Q: The target is a bacterial 4Fe-4S ferredoxin-type domain-containing protein: MKKLTIDETYCKGCGLCVDACPKGLLALCEEINRLGFTPATISPENLEACVSCALCAQVCPDVAIRVAREVKEK

The starting binder is an antibody Fv, numbered sequentially along each chain: VH: EVQLVQSGPEVKKPGASIKVSCRASGYTSTNYFITWVRQAPGQGLEWMGWIFLRIGKANSAQKFQGRVTMTTDTSTSTAYMEVRSLRSDDTAVYYCARLGNSLRSYGYYDYWGQGTLVTVSS VL: DIVMTQSPLSLPVTLGQPASISCRSSRGLVNFAGISLLNWFQQRPGQSPRRLIHNASNLDSGVPDRFSGSGSRTDFTLKISRVEAEDVGVYYCMQRRSTPKTFGQGTKVEIK

Predicted structure:
């Protein structure tokens, strides 16, 4: 499971998670999706830097963000 | 219209604590951050931290961690910022602010409290 | 911490003339989506601060269009195309790229 997952079908692009991230790892998409929103996103490079603090998920009013602890591969 | 009203000025001795309040009116949502910024006399602005009103989760600059506690009361739409173990160099005007950073969270407006002068002297 | 350095620290200007304020950051402020996470604030004498510019170049609502912002990565500029008496005050840049958020030292604008 990824350290951070954003469900685009729930995220309405309020930007609160972008502001909440202490490392500045999130951004809003530039283009409107099929639902008319600009959801939050994270680059693969920034996902590597995520420390799973879950602040982004906690502030999300759409409950669109899941955060997992680091998953070790066998 | 959104207004942020802060508690009045206070004079404190070193070692005491101060708790500054910031009450929001004219806005029904609790989905926003309150940012705390201070300004020593004749000096520039210093970011202290923020708190998310609905959940009461806060983040602050490392220099203040251990001495500063930020809390909220959602029933009164009020944020609080407490500084413990006050020193003379904590003398400053303390501001609360709500800063809009997204088109979707209703625009790019900011609202600032009037400031609370805290004077720490022996 | 990201250090923000403003220049000049004092800027006497003539009414009706342009003014320009520089801000430099110790680290790049552009995120992976190409957004520069740099804001500009104005503080008039005796007043609370007010944001003028968000994300380097976008005017906040209600801010006169004589204000403009530009720059990228580490070097940013705030311009006033024609200074008015009400523009007297101290101007601050602030990065919101990472915690703690940090301000520049301020640039005091005065009418000479």
């Amino acid at each position: 499971m990824k350290k951070l997952t954003i469900d685009e079908t729930y995220c309405k692009g309020c930007g609160l998670c972008v502001d909440a991230c202490p490392k500045g790892l999130l951004a809003l998409c530039e283009e409107i999706n099929r639902l008319g929103f600009t959801p939050a996103t994270i680059s693969p490079e920034n996902l590597e830097a995520c420390v799973s603090c879950a602040l982004c998920a906690q502030v999300c009013p759409d409950v669109a963000i899941r955060v997992a602890r680091e998953v070790k591969e066998k | 219209e959104v207004q942020l009203v802060q508690s009045g000025p206070e004079v404190k001795k070193p070692g005491a604590s101060i708790k500054v309040s910031c009450r929001a009116s004219g806005y029904t949502s609790t989905n926003y951050f309150i940012t705390w910024v201070r300004q020593a006399p004749g000096q520039g602005l210093e970011w202290m931290g923020w708190i998310f009103l609905r959940i009461g989760k806060a983040n602050s600059a490392q220099k203040f961690q251990g001495r500063v506690t930020m809390t909220t009361d959602t029933s009164t739409s009020t944020a609080y910022m407490e500084v413990r173990s006050l020193r003379s160099d904590d003398t400053a005007v303390y501001y609360c602010a709500r800063l809009g950073n997204s088109l979707r969270s209703y625009g790019y407006y900011d609202y600032w409290g009037q400031g609370t002068l805290v004077t720490v002297s022996s | 911490d990201i250090v923000m350095t403003q220049s000049p620290l004092s800027l006497p200007v003539t009414l009706g003339q342009p003014a320009s304020i520089s801000c430099r950051s110790s680290r790049g402020l552009v995120n992976f989506a190409g957004i520069s996470l740099l804001n500009w604030f104005q503080q008039r004498p005796g007043q609370s601060p007010r944001r003028l510019i968000h994300n380097a170049s976008n005017l906040d609502s209600g801010v006169p269009d004589r204000f403009s912002g530009s720059g990228s990565r580490t070097d940013f500029t705030l311009k006033i195309s024609r200074v008015e008496a009400e523009d007297v005050g101290v101007y601050y840049c602030m990065q919101r790229r990472s915690t703690p958020k940090t301000f520049g030292q301020g640039t005091k604008v005065e009418i000479k």

Where do they meet?

A: The heavy chain covers target helix residues L16, D19, A20, Q58 and V59, and its CDR-H3 reaches the loop around target C14. The light chain meets target D19, P22 and a loop patch of L26, A27 and T41 to S43. Nothing here is measured: all structures and effects on binding are model predictions.

Q: What does the first round, heavy R104E, do?

A: R104, in CDR-H3, hydrogen-bonds to the backbone of target G36 and lies against F37. Predicted binding is essentially unchanged, so the parent stays. Glutamate finds no lasting contact, suggesting that the arginine's contacts are dispensable here.

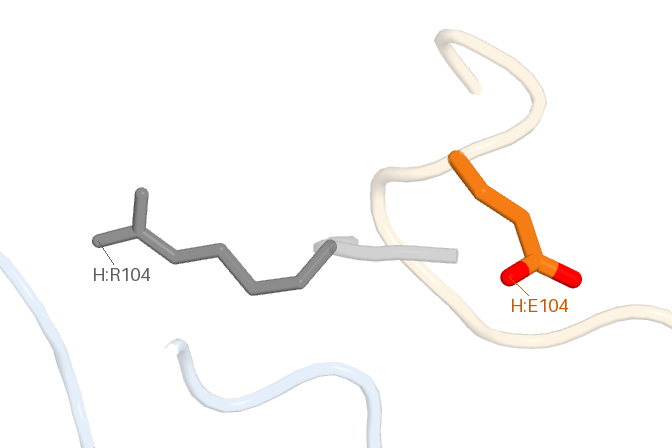
Heavy R104E, with the old binder overlaid on the new pose, in the close-up colours of gray for old, orange for new and blue for target, though no target residue is near enough to appear. In every panel, a dashed line is a polar contact in that particular model; the text follows the consensus of the predictions, so the two can differ.

Q: What about heavy N31D?

A: N31, in CDR-H1, only grazes target L16 and P61. Predicted affinity rises, and this becomes the parent. Aspartate grazes the same pair, so the contacts don't explain the gain.

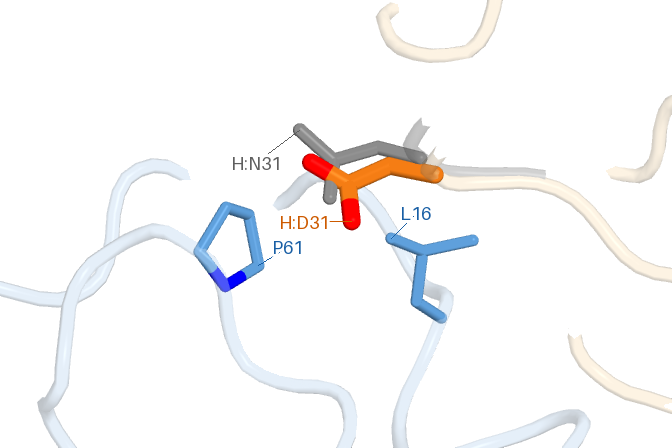
Heavy N31D beside target L16 and P61.

Q: And heavy N101F?

A: N101, in CDR-H3, rests on target D19 and hydrogen-bonds to it. The mutation is predicted to be harmful. Phenylalanine lies against target C14 and G15 instead, and heavy F33 also loses D19. The ring probably cannot replace a polar partner for that carboxylate.

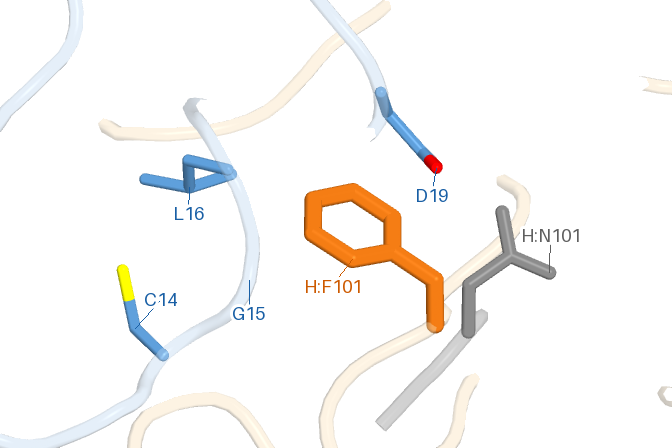
Heavy N101F with target C14, G15, L16 and D19.

Q: How do heavy F52Y and S105R fare together?

A: F52, in CDR-H2, sits on target L16 and V59, while S105, in CDR-H3, hydrogen-bonds to the target C14 backbone. The pair underperforms in silico. Tyrosine keeps both contacts, and arginine forms a salt bridge with target D62 but approaches the positive K12. Repulsion may contribute, as may the lost backbone bonds from heavy S105 and R54.

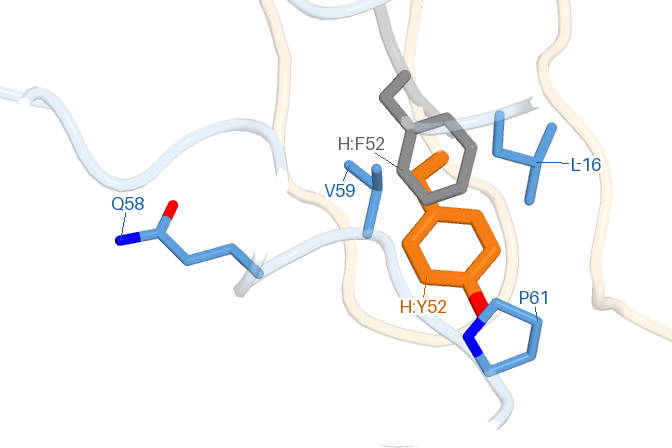
Heavy F52Y with target L16, Q58, V59 and P61.

Q: What happens with heavy R104Y and light F32W?

A: In this parent, heavy R104 lies along target K12 to C14, bonding to the K12 backbone. Light F32, in CDR-L1, covers target L26, A27 and T41 to S43. Predicted affinity falls sharply, and no reliable pose emerges. Tryptophan may be too large for that patch, though the tyrosine could also be responsible.

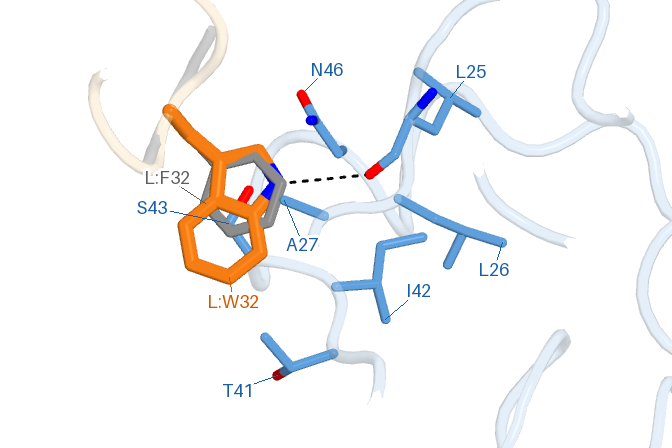
Light F32W with target L26, A27 and T41 to S43.

Q: And heavy R54Q with light F32N?

A: Heavy R54, in CDR-H2, hydrogen-bonds to the target V59 backbone, and light F32 covers its loop patch. The predicted effect is strongly negative. The model cannot place the binder with confidence, perhaps because contacts on both chains are disturbed at once.

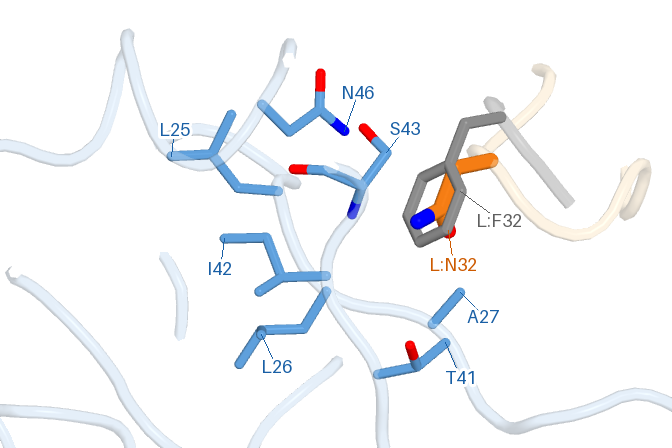
Light F32N with target L26, A27 and T41 to S43.

Q: What if light F32N comes with heavy S105H?

A: This replaces the ring on that patch and the serine bonded to target C14. Predicted binding is reduced. Histidine rests on target C14 and L16 without the bond, and asparagine retains only S43, although light R97 gains a bond to the target G24 backbone. The small amide probably covers too little surface, but the two effects cannot be separated.

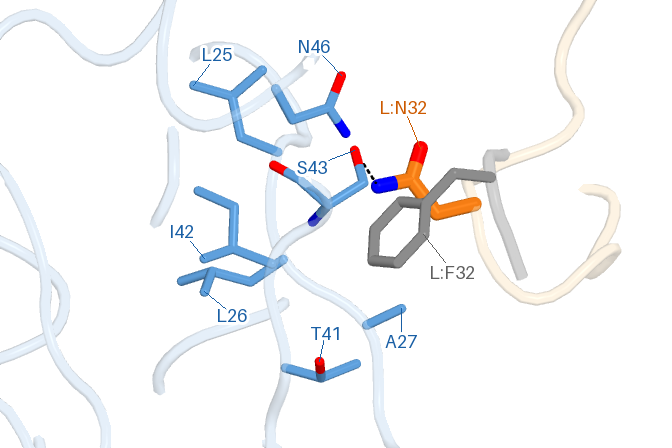
Light F32N, from the variant with heavy S105H, near target L26, A27 and S43.

Q: What does heavy D31Y do?

A: The parent's D31 just brushes target L16 and P61. The predicted effect is negative. Tyrosine packs against both and V59, but heavy R54 loses its bond to the V59 backbone. That loss, or the missing negative charge, may outweigh the added packing.

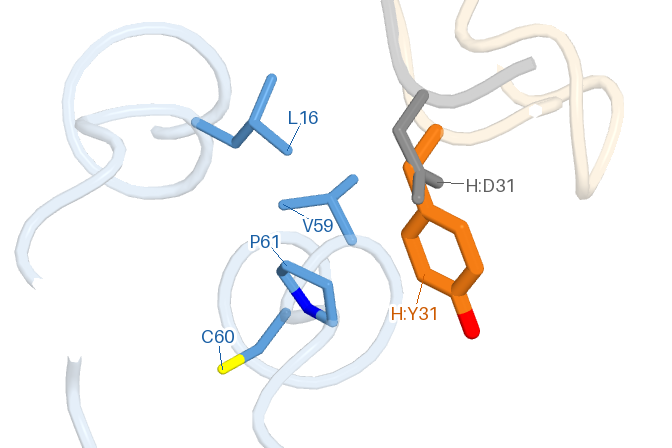
Heavy D31Y with target L16, V59, C60 and P61.

Q: How about heavy S102I with light F32M?

A: Heavy S102, in CDR-H3, hydrogen-bonds to the target C14 backbone, and light F32 lies across the L26 patch. The pair is predicted to be very harmful. There is no dependable pose to inspect. Flexible methionine may substitute poorly for a flat ring, and isoleucine has no hydroxyl to bond with.

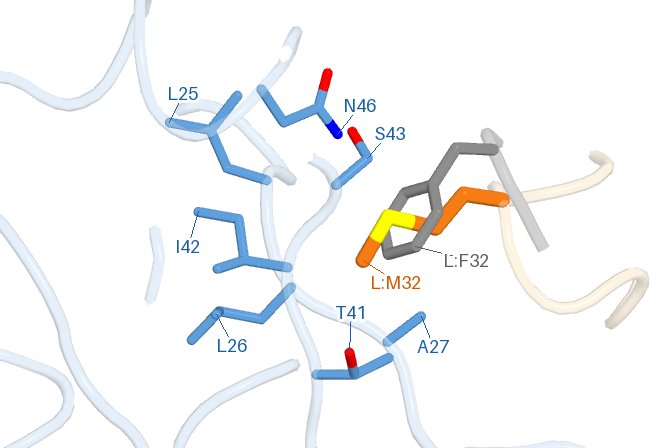
Light F32M with target L26, A27 and T41 to S43.

Q: And heavy S102Y with light R97L?

A: Heavy S102 has that bond to target C14, while light R97, in CDR-L3, scarcely reaches target K23 and G24. The variant outperforms the parent in silico and replaces it. Tyrosine spreads over target C14, G15, V18, D19 and L28, while leucine stays marginal. The broader packing is a plausible cause, but removing a positive charge near target K23 could also help.

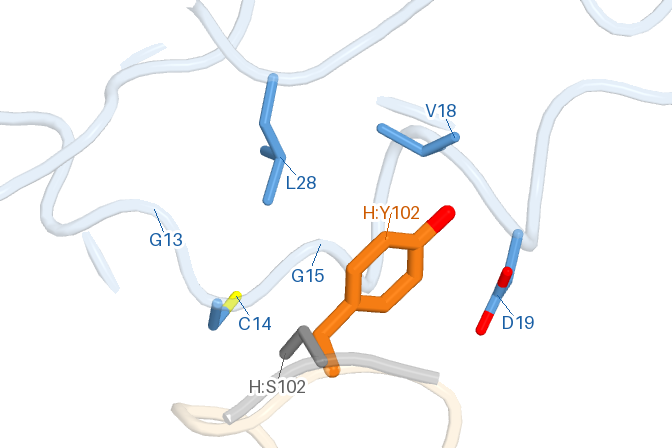
Heavy S102Y with target C14, G15, V18, D19 and L28.

Q: What comes of heavy W50L and F52L?

A: In CDR-H2, W50 rests on target A20, and F52 on L16 and V59. Predicted binding is greatly reduced, with no trustworthy pose. Two leucines probably leave this hydrophobic surface underfilled.

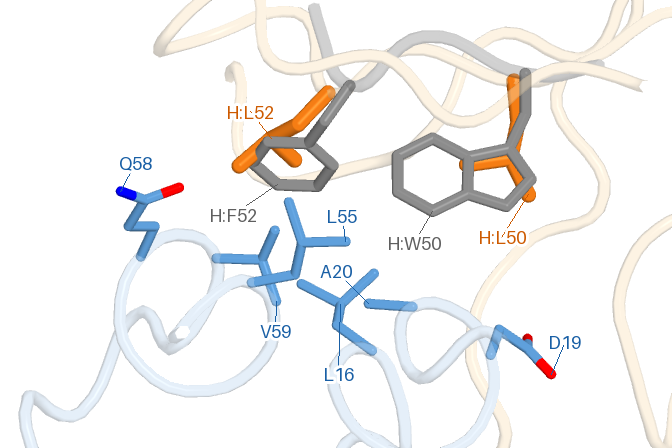
Heavy W50L and F52L with target L16, A20, L55 and V59.

Q: And heavy F33P with Y102F?

A: F33, in CDR-H1, touches target L16, D19, A20 and V59, while Y102 spans the surface from target C14 to L28. Predicted affinity falls steeply, and the binder's placement is uncertain. Proline removes a central ring and may distort the loop, so this says little about the tyrosine's hydroxyl alone.

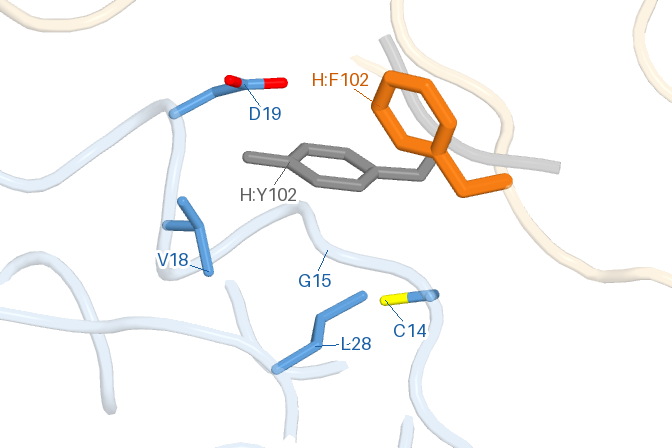
Heavy Y102F with target C14, G15, V18, D19 and L28.

Q: What about light K101N?

A: K101, in CDR-L3, has no persistent contact with the target. The mutation is predicted to be severely harmful, and no convincing pose remains. The contacts offer no explanation, though the lysine might support the loop's shape.

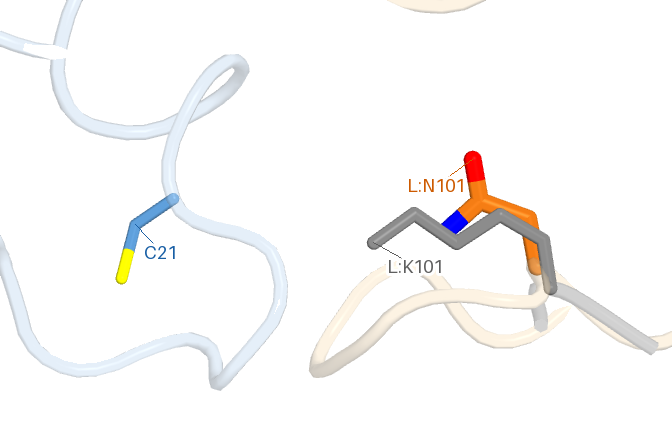
Light K101N overlaid on the earlier design's pose, near target C21.

Q: How does heavy W50Y fare?

A: W50 lies against target A20. The variant underperforms badly in silico. Tyrosine hydrogen-bonds to the backbone of target D19 and A20, but heavy N101 loses its hold on D19 and heavy Y102 leaves G15. The new bonds seem a poor trade for tryptophan's broad ring and the CDR-H3 arrangement it may support.

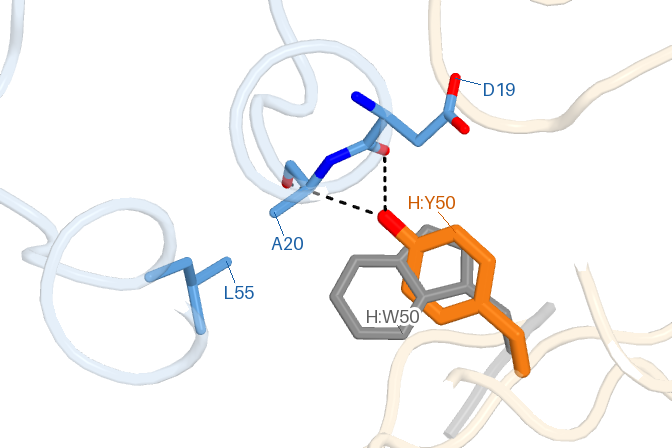
Heavy W50Y with target D19, A20 and L55.

Q: And heavy F52W with R54D?

A: F52 sits on target L16 and V59, and R54 is the residue that bonded to the V59 backbone earlier. The predicted effect is heavily negative, leaving no credible pose. Tryptophan may crowd the site, and aspartate cannot donate arginine's hydrogen bond; either could matter.

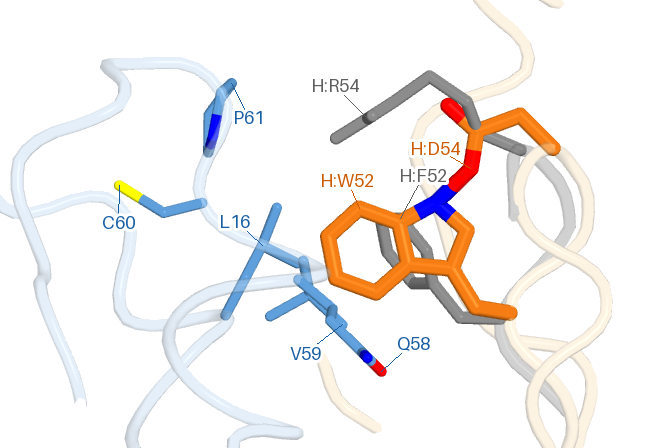
Heavy F52W and R54D overlaid on the earlier design's pose, with target L16, Q58, V59 and P61.

Q: What do heavy K57V and light T99S do?

A: Heavy K57, in CDR-H2, now only skims target L55 and Q58. Light T99, in CDR-L3, rests on target P22, with a hydrogen bond between their backbones. Predicted binding is improved, and both mutations enter the parent. Valine packs against target L55, while serine keeps both P22 interactions. A nonpolar neighbor probably suits that leucine, although neither mutation is tested alone.

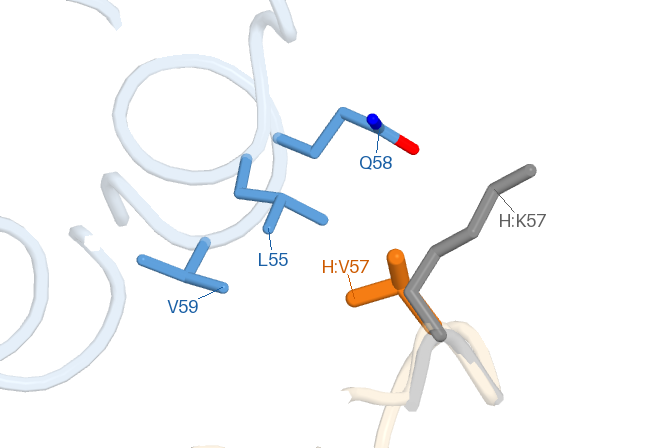
Heavy K57V with target L55, Q58 and V59.

Q: And light L37R?

A: L37, in CDR-L1, makes no stable target contact. The mutation is predicted to be harmless but brings no clear gain, so the parent stays. Arginine forms a salt bridge with target D19 while heavy N101 lets go of it, apparently exchanging one partner for another.

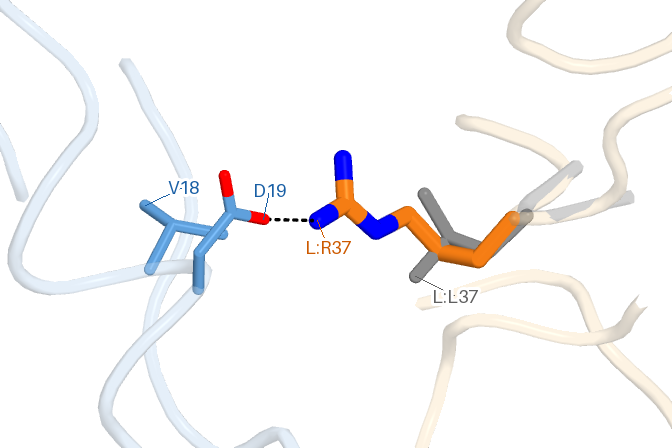
Light L37R with target V18 and D19.

Q: Which design is best overall?

A: The one carrying heavy N31D, K57V and S102Y with light R97L and T99S. Its predicted binding is far better than the start's, with moderate confidence in the modelled interface: VH: EVQLVQSGPEVKKPGASIKVSCRASGYTSTDYFITWVRQAPGQGLEWMGWIFLRIGVANSAQKFQGRVTMTTDTSTSTAYMEVRSLRSDDTAVYYCARLGNYLRSYGYYDYWGQGTLVTVSS VL: DIVMTQSPLSLPVTLGQPASISCRSSRGLVNFAGISLLNWFQQRPGQSPRRLIHNASNLDSGVPDRFSGSGSRTDFTLKISRVEAEDVGVYYCMQRLSSPKTFGQGTKVEIK

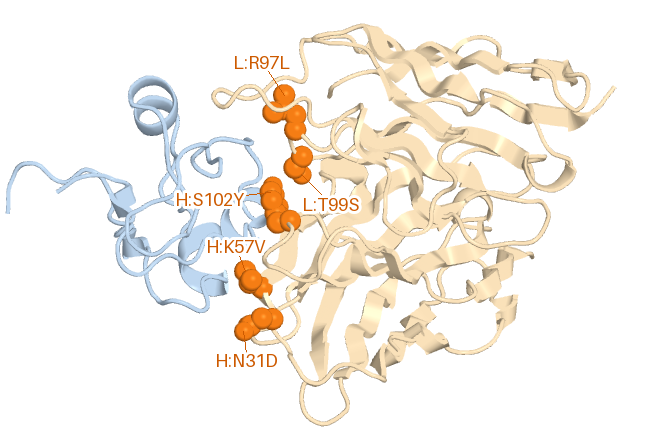
The final complex, with the target pale blue, the binder pale orange and the side chains that differ from the start as orange spheres.

Q: What does this target want from a binder?

A: The predictions favor aromatic cover for target L16, A20, L55 and V59, supplied by heavy F33, W50 and F52, with a small nonpolar residue at heavy 57. They favor phenylalanine at light 32 on the L26 patch, and tyrosine at heavy 102 between target C14 and L28. Much of this evidence comes from paired mutations.

Target D19 is best served in the models by polar partners: hydrogen bonds from heavy N101 and Y102, and a salt bridge from light R96. Serines suit heavy 105 and light 99, which bond to the backbones of target C14 and P22. Aspartate is preferred at heavy 31, while heavy 104 tolerates charge reversal.

The predictions argue against resizing the rings at heavy 33, 50 and 52 or light 32, putting bulk at heavy 31, 101 or 105, and replacing heavy R54 or light K101. New contacts bring no predicted gain in the variants where they cost an existing hydrogen bond to target D19 or V59.